# Antibody Fv binder to a Kribbella MarR-family transcriptional regulator

Target, a MarR-family transcriptional regulator from Kribbella: MFGNLTFALAMVGGSARARVDEVLSEYGIGIRGLGVLAHIAAEPDLSYSALARRSNVTVQTMTASIKTLQNGGFIAPRDPTRAGRAARLLLTPHGARTLAAVDEAVAGMSDTWLSLEAEERGTLAALLGKILRATVERAS

Starting binder (VH and VL, each numbered sequentially): VH: EVQLVESGGGLVKPGGSLKLSCAASGFKFSSYIMSWVRQTPEKRLEWVATIFPDGGYKSYPDSVKGRFTISRDNAKNTLYLQMSSLRSEDTAMYYCARGRGSKAYWGQGTLVTVSS VL: DIEMTQSHKFMSTSVGDRVSITCKASQDTDGLLAWYQQKPGQSPKLLLYSISSRHTGVPDRFTGSGSGTDFTFTISSVNAEDLAVYYCQQSDAGMYTFGGGTKVEIK

In silico complex, binder last:
């Protein structure tokens, strides 16, 4: 079982997710909301459809999430005179500040990886990045 | 030990003003989001204000926006709530909380009564 | 604003029984769902955050479950000290709202 990569990732991933959820509970942003902020920061002017695909949710679900994030002051339309799914989105200063604070707090959670040497952590991060990049390309 | 001690509550007439304080100890105050939460006589819990560690971001629900101002003095480890244009529905026990209340240490509260 | 509804104002139970309290949100909370306990004469105390994660020092008999808009808080075996009002709270996008509370009474 633990020699199986899929099961090992599921177990380790569950522990990592619990620590991320602990941080997120302090900042009033959930994992889907965080993902939306991160995508907008990396690629300004993403459409609602692109955000929904990257988040693996329906466009209707993404529309509701965007409305909530706008009402919370995390994001805003680039052009305030445009409405609906045609609007392009930017992080507000509050959104950018929250994303940076969460990123820093999560980066400080290296305790999970203390059993690995620094070189081993670097290799693992590179391999996980390779997997994540392939997943994003399929969703585009 | 984390401690939060609120003060400044009292009786005030509608339209009046009041400033609440919260003295913090037992943690690095300047590193934390701080909040005010209130409990009405009907036992409803209502969020009132949040301030980020550097004081650069503040947020409020519509019910108090424009009337209440949250602030902090990180050198004195003290959180403040300036209340103005007080209404009878602002009558509540006001709690200081570390964080957004979700992982919070809450103080014991200070009572604000708005009455003619 | 996200409305939080706790359908029961009170629940009567006996020591050793299982009690479950429900909470319904008007929209998805992105997992930002917490449960608070308020004993008579005390300030509210956090029990659970992120739907099911126990706060430090919270006994195993307190559990949370649910997803999307429907959430359940469960005390697996009620103790006499569990006499309290229990509140759910959502905090998605920094917009805090609390349920109206459910009082657990010991008969």
């Amino acid at each position: 079982m633990f020699g199986n990569l899929t099961f090992a990732l599921a177990m380790v991933g569950g522990s990592a997710r619990a620590r991320v959820d602990e941080v997120l509970s302090e900042y009033g942003i959930g994992i889907r909301g965080l993902g939306v902020l991160a995508h907008i920061a990396a690629e300004p002017d993403l459409s609602y459809s692109a955000l929904a695909r990257r988040s693996n949710v329906t466009v209707q679900t993404m529309t509701a999430s965007i409305k909530t994030l706008q009402n919370g002051g995390f994001i805003a339309p680039r052009d305030p005179t445009r409405a609906g799914r045609a609007a392009r989105l930017l992080l507000t200063p509050h959104g950018a500040r929250t994303l940076a604070a969460v990123d820093e707090a999560v980066a400080g959670m290296s305790d999970t990886w203390l059993s690995l040497e620094a070189e081993e952590r670097g290799t693992l991060a590179a391999l996980l990045g390779k997997i994540l990049r392939a997943t994003v390309e399929r969703a585009s | 030990e984390v401690q939060l001690v609120e003060s400044g509550g009292g009786l005030v007439k509608p339209g009046g003003s009041l400033k609440l304080s919260c003295a913090a100890s037992g943690f690095k105050f300047s590193s934390y989001i701080m909040s005010w939460v209130r409990q009405t006589p009907e036992k409803r819990l209502e969020w009132v204000a949040t301030i980020f560690p550097d004081g650069g971001y503040k947020s409020y629900p519509d019910s108090v926006k424009g009337r209440f101002t949250i602030s902090r003095d990180n050198a004195k480890n003290t959180l403040y709530l300036q209340m103005s244009s007080l209404r009878s529905e602002d009558t509540a026990m006001y709690y200081c909380a570390r964080g957004r209340g979700s992982k919070a240490y809450w103080g014991q509260g200070t009572l604000v009564t708005v009455s003619s | 604003d996200i409305e939080m509804t706790q359908s029961h104002k009170f629940m009567s139970t006996s020591v050793g029984d299982r009690v479950s309290i429900t909470c319904k949100a008007s929209q998805d909370t992105d997992g930002l769902l917490a449960w608070y306990q308020q004993k008579p004469g005390q300030s509210p105390k956090l029990l659970l955050y992120s739907i099911s994660s126990r706060h430090t020092g919270v006994p195993d008999r307190f559990t949370g479950s649910g997803s999307g808009t429907d959430f359940t808080f469960t005390i697996s075996s009620v103790n006499a000290e569990d006499l309290a009002v229990y509140y759910c709270q959502q905090s998605d996008a920094g917009m805090y709202t609390f349920g109206g509370g459910t009082k657990v009474e010991i008969k």

All structures and effects on binding described here were computed predictions, not measurements.

## CDR-H2 and CDR-L3

The candidate VH Y57H/VL D92N had higher predicted affinity than the starting design and became the reference. VH His57 lay against target His94, as the tyrosine had, and added a hydrogen bond to the backbone of target Gly72. VL Asn92, like the aspartate, only grazed the target, while VH Lys103 stopped packing against target Glu22. The new bond may have helped, but the two changes were not tested separately.

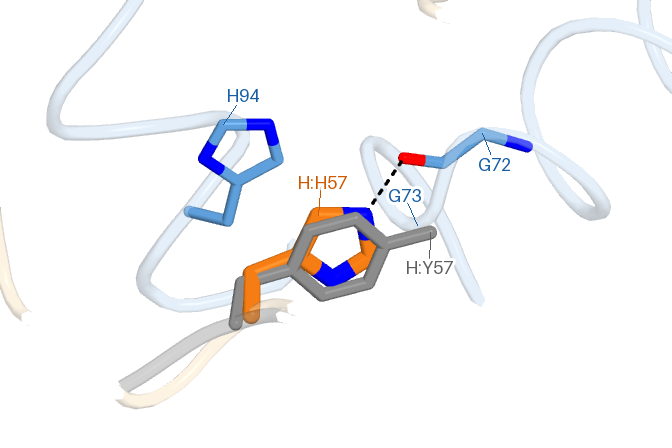
VH Y57H near target Gly72, Gly73 and His94, with the old binder laid onto the new pose, the old side chain gray, the new one orange and target residues blue. These views use one predicted model apiece and draw its polar contacts as dashes; a bond that most other predictions lack is treated as absent in the text.

Carrying VH Y32F/VL M95L, the binder was predicted to attach more firmly, and both changes were kept. VH position 32 made no lasting contact before or after. VL Met95 had only brushed target Asn71, whereas the leucine settled against both Asn71 and Gly72. A better fit of the branched side chain is a plausible, though unisolated, cause.

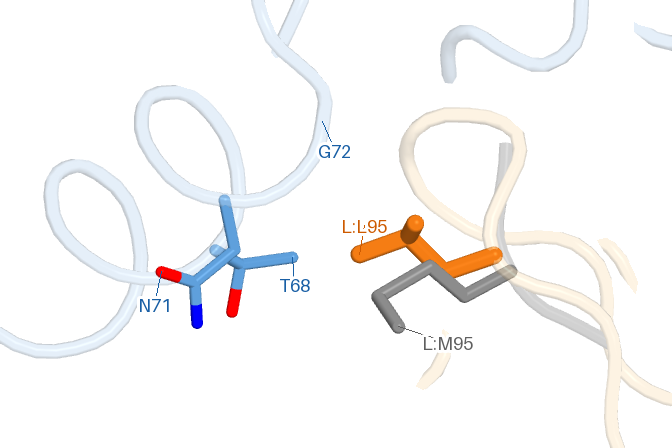
VL M95L beside target Thr68, Asn71 and Gly72.

VL S91A/N92Y was evaluated next and gave a looser predicted binder than the reference. VL position 91 still just skimmed target Gly28, while Tyr92 reached target Thr68 and Leu69. Some polar contacts formed elsewhere, but hydrogen bonds from VH Ser102 to target Ser25 and from VL Ser50 to target Asp21 disappeared. Making room for the ring may have shifted the binder.

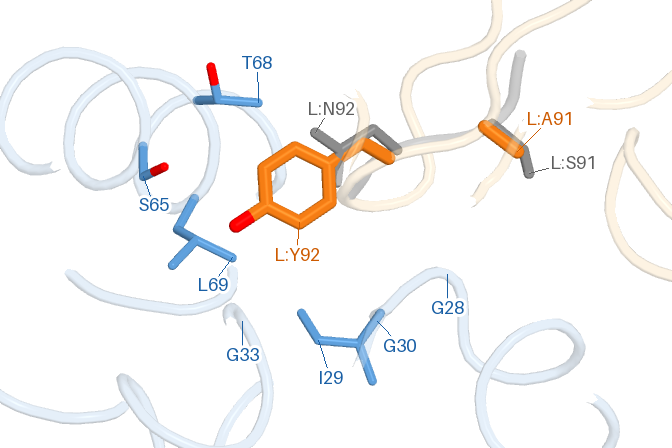
VL S91A/N92Y with target Gly28, Thr68, Leu69 and their neighbours.

## The target Gly28–Gly30 loop and its flanking helices

Relative to the reference, VL L32F/A93G made a far poorer predicted binder. VL Leu32 had covered target Gly28, Ile29 and Gly30. VL Ala93 had joined target Gly28 in a backbone hydrogen bond while nestling against target Thr68, Leu69 and Phe74. The candidate could not be placed reliably on the target, so crowding by the ring and loss of the alanine methyl are only possible explanations.

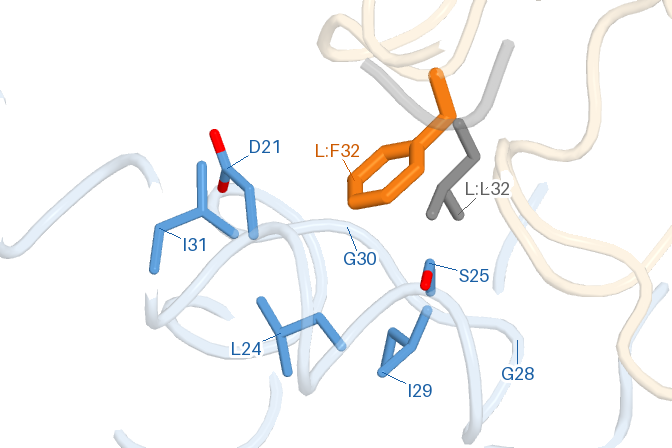
VL L32F with target Gly28, Ile29, Gly30 and nearby residues.

Set against the reference, VL D30S/L32Y showed far inferior computed binding. VL Asp30 had formed a salt bridge with target Arg32 and hydrogen bonds to the backbone of target Ile31, Arg32 and Gly33. These residues begin a helix, where exposed amides suit a negative charge. Serine lacks that charge and tyrosine is bulkier than leucine, but the modelled complex was too uncertain to reveal new contacts.

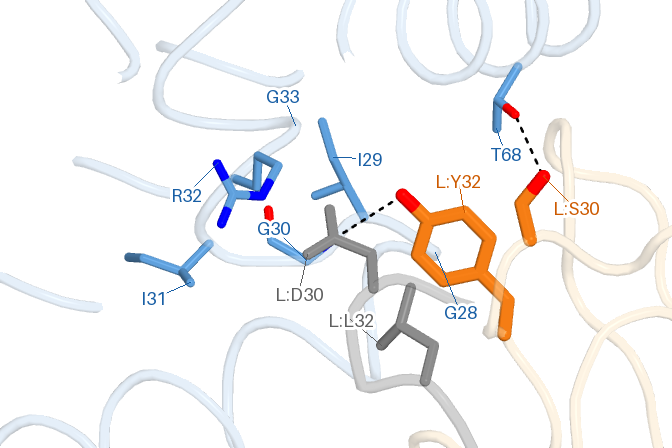
VL D30S/L32Y with target Gly28 through Gly33 and Thr68.

The candidate VH S102G/VL S91Y had lower predicted affinity than the reference. VH Ser102 had hydrogen-bonded to target Ser25 and Glu26, and the glycine held neither. VL Tyr91 found no stable partner, and the backbone bond between VL Gly94 and target Gly28 vanished, along with VL contacts to target Asp21 and Glu22. The missing hydroxyl, the added bulk or both could have been responsible.

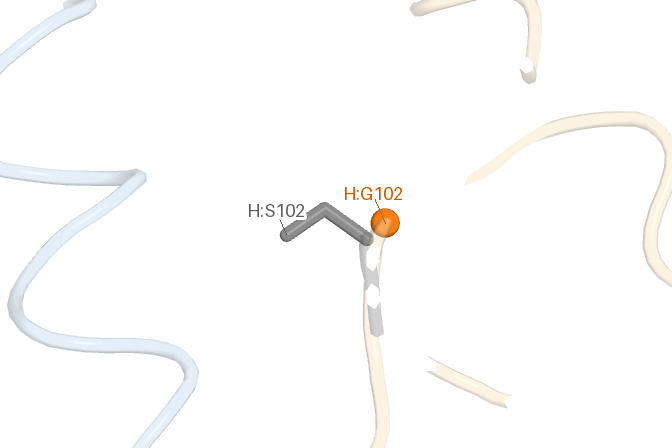
VH S102G, with the old binder laid onto the new pose and no target residue close enough to draw.

With VL D30E/L95I, the binder was expected to attach much less firmly. VL Glu30 still bonded to the backbone of target Arg32 and Gly33, but lost the salt bridge and the bond to target Ile31. VL Ile95 touched target Asn71 but not Gly72, and several VH contacts rearranged. Since charge and hydrophobicity were preserved, side-chain length and shape probably mattered.

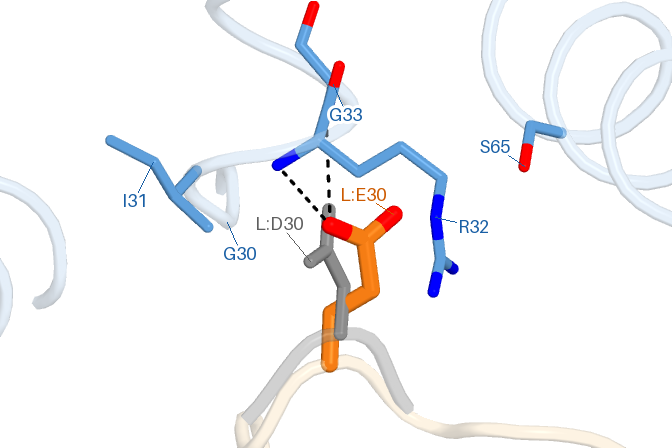
VL D30E with target Gly30 through Gly33 and Ser65.

Evaluation of VL L32R/A93N gave a far looser predicted binder than the reference. VL Arg32 gained a salt bridge to target Asp21 but left target Gly28. VL Asn93 kept its backbone bond and added a hydrogen bond to target Thr68, but no longer reached target Phe74. VL Gln27 also lost its bond to that threonine. The new polar contacts apparently did not make up for the close fit of leucine and alanine.

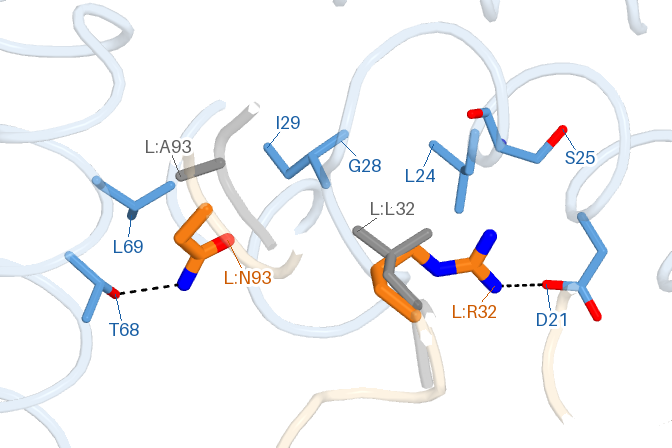
VL L32R/A93N with target residues including Asp21, Gly28, Ile29, Thr68 and Leu69.

## The target Thr68–Phe74 patch

Compared with the reference, VH H57T/VL L95I made a poorer binder in the prediction. VH Thr57 stayed against target His94 and gained a hydrogen bond to target Arg97. VL Ile95 again missed target Gly72, and VH Ser102 lost its backbone bond to target Ser25. Isoleucine branches closer to the backbone than leucine does, which may suit this surface less well.

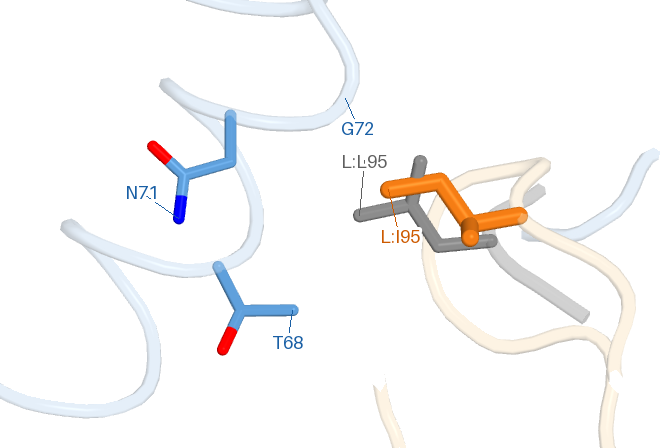
VL L95I beside target Thr68, Asn71 and Gly72.

When VL A93R/L95I was set against the reference, its modelled binding was far inferior. VL Arg93 preserved the backbone bond to target Gly28, but exchanged contact with target Phe74 for Ser65. VL Ile95 had no consistent contact at all. The long arginine may have fitted poorly where a methyl group had sat, although its effect was not separated from the isoleucine's.

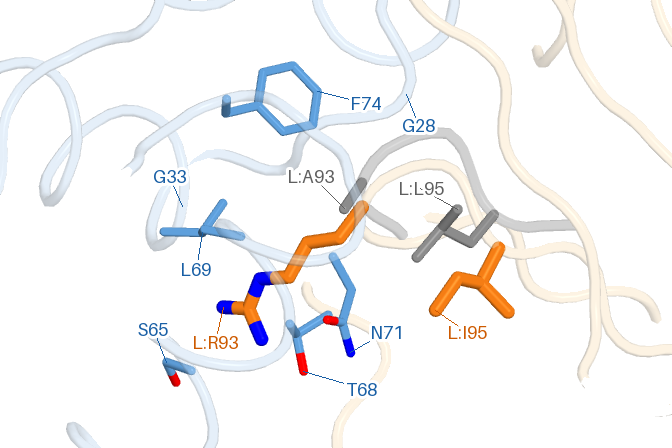
VL A93R/L95I with target residues including Gly28, Ser65, Thr68, Asn71 and Phe74.

## CDR-H3 and the target Asp21–Tyr27 helix

The candidate VH S102H/VL Y49S had lower computed affinity than the reference. VH His102 hydrogen-bonded to target Ser25 but lacked the serine's bond to target Glu26. In the framework, VL Tyr49 had leaned on target Glu22, a contact the short serine did not maintain. Both changes thinned the contacts along one helix, which probably explains the decline.

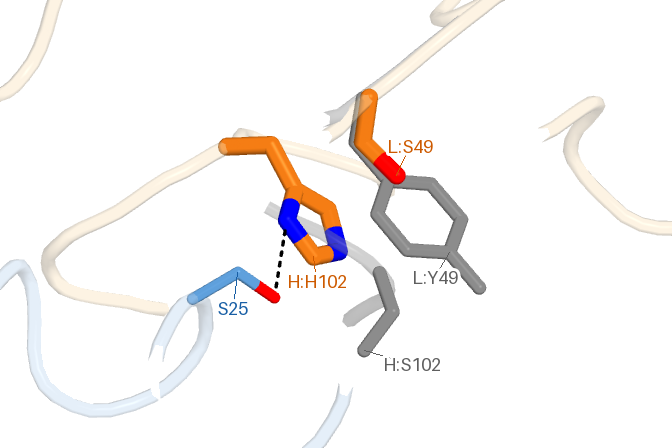
VH S102H/VL Y49S with target Ser25, the old binder laid onto the new pose.

Carrying VH K28T/R100L, the binder was predicted to attach more firmly, and it became the new reference. VH position 28 had no lasting contact in either form. VH Arg100 had rested on target Glu26 and bonded to the backbone of target Tyr27, and the leucine did neither. However, VH Ile33 now lay against target Tyr27, and VH Ser102 gained hydrogen bonds to target Ser25 and Glu26. Removing the arginine may have let CDR-H3 settle more closely on the helix.

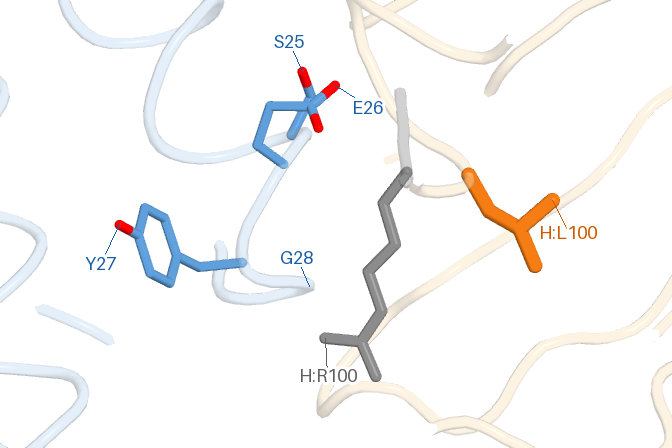
VH R100L with target Ser25, Glu26, Tyr27 and Gly28.

## The VL loops and CDR-H2

VL D28W/L95P, once evaluated, was a looser predicted binder than this reference. VL Trp28 lay against target Arg32 but could not replace the aspartate's salt bridge. VL Pro95 gave up the leucine's contacts with target Asn71 and Gly72. VH His57 gained a bond to target Gly72, but CDR-H3 lost bonds to target Ser25 and Glu26. Either change could have contributed.

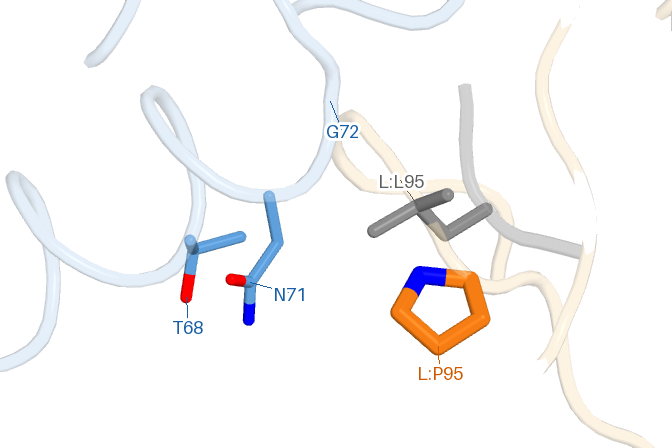
VL L95P beside target Thr68, Asn71 and Gly72.

Relative to the reference, VL L32F/S50D was predicted to make a much poorer binder. VL Phe32 still covered the target loop and also reached target Ser25. VL Asp50 lost the serine's packing and hydrogen bond with target Asp21, and VH Ser102 lost contacts with target Glu22 and Ser25. Repulsion from those acidic target residues is plausible, as is displacement by the larger ring.

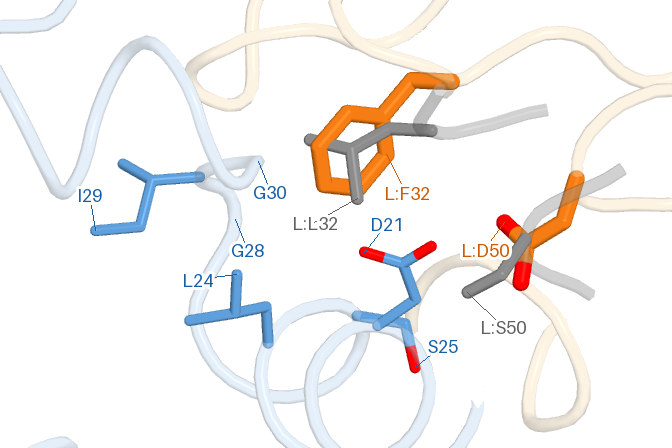
VL L32F/S50D with target Asp21, Leu24, Ser25 and Gly28 through Gly30.

Set against the reference, VH K58S/VL Y96L showed about the same predicted binding and was not carried forward. Neither position engaged the target consistently, before or after. Gains at VH His57 and VL Asn92 came with losses at VH Ser102 and VL Ser50, and these may have roughly cancelled.

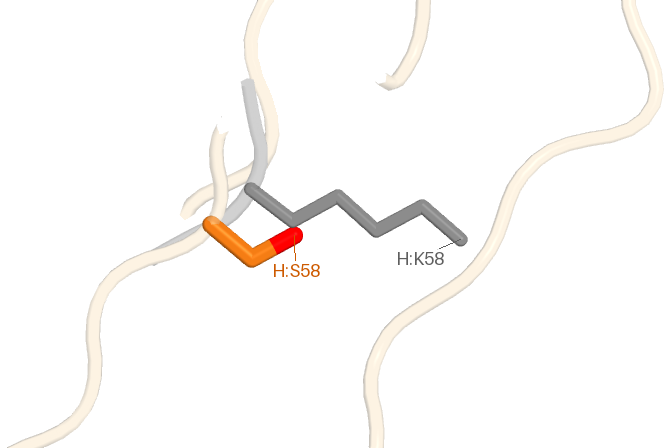
VH K58S, with no target residue close enough to draw.

The candidate VH D54G/VL D30E had lower predicted affinity than the reference. VH Asp54 had only grazed target Arg97, and the glycine lost that touch. This time VL Glu30 retained the aspartate's contacts, including the salt bridge, so the changed sites did not readily explain the result. VH Ser102 lost hydrogen bonds to target Glu22, Ser25 and Glu26 while VH His57 and Leu100 gained contacts, suggesting a shifted pose.

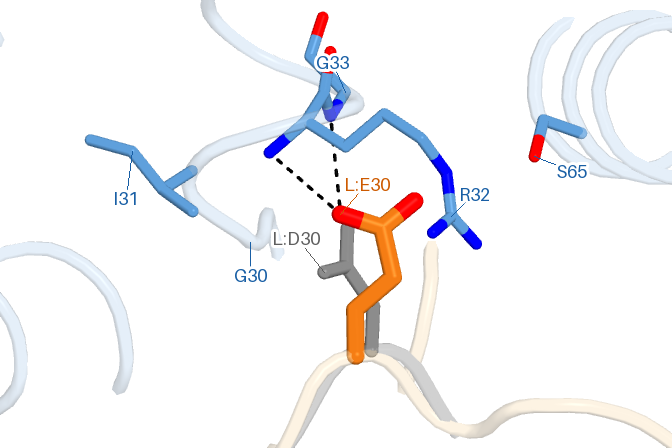
VL D30E with target Gly30, Ile31, Arg32, Gly33 and Ser65.

## The whole interface

The best design carried VH K28T/Y32F/Y57H/R100L and VL D92N/M95L. Its predicted binding was far better than the starting design's, and its interface was modelled with confidence.

Its sequence: VH: EVQLVESGGGLVKPGGSLKLSCAASGFTFSSFIMSWVRQTPEKRLEWVATIFPDGGHKSYPDSVKGRFTISRDNAKNTLYLQMSSLRSEDTAMYYCARGLGSKAYWGQGTLVTVSS VL: DIEMTQSHKFMSTSVGDRVSITCKASQDTDGLLAWYQQKPGQSPKLLLYSISSRHTGVPDRFTGSGSGTDFTFTISSVNAEDLAVYYCQQSNAGLYTFGGGTKVEIK

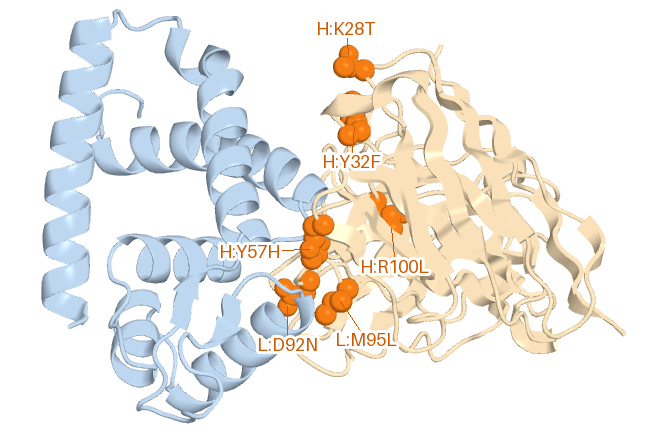
The final complex, with the target pale blue, the binder pale orange and side chains that differ from the start as orange spheres.

The predictions favored a close fit around the target Gly28–Gly30 loop, although changes always came in pairs, so each positional preference is an inference. VL Leu32 covered that loop, VL Ala93 and Gly94 bonded to its backbone, and the small alanine fitted against target Thr68, Leu69 and Phe74. Every candidate with an aromatic residue or arginine at VL 32, or glycine, asparagine or arginine at VL 93, fared far worse.

At target Arg32, the predictions favored short acidic side chains, VL Asp28 and Asp30. Along the acidic helix they favored small hydrogen-bonding residues, VH Ser102 and VL Ser50, with VL Tyr49 against target Glu22 and leucine over arginine at VH 100. Leucine appeared best at VL 95, against target Asn71 and Gly72. VH Phe52 and His57 offered rings to target His94, VH Ile33 met target Tyr27, and VL Gln27 bonded to target Thr68.

The predictions argued against an acid at VL 50 and against assuming that conservative changes such as VL D30E or L95I are harmless. They also discouraged judging a change by its new contacts alone, since local gains often came with lost hydrogen bonds at VH Ser102.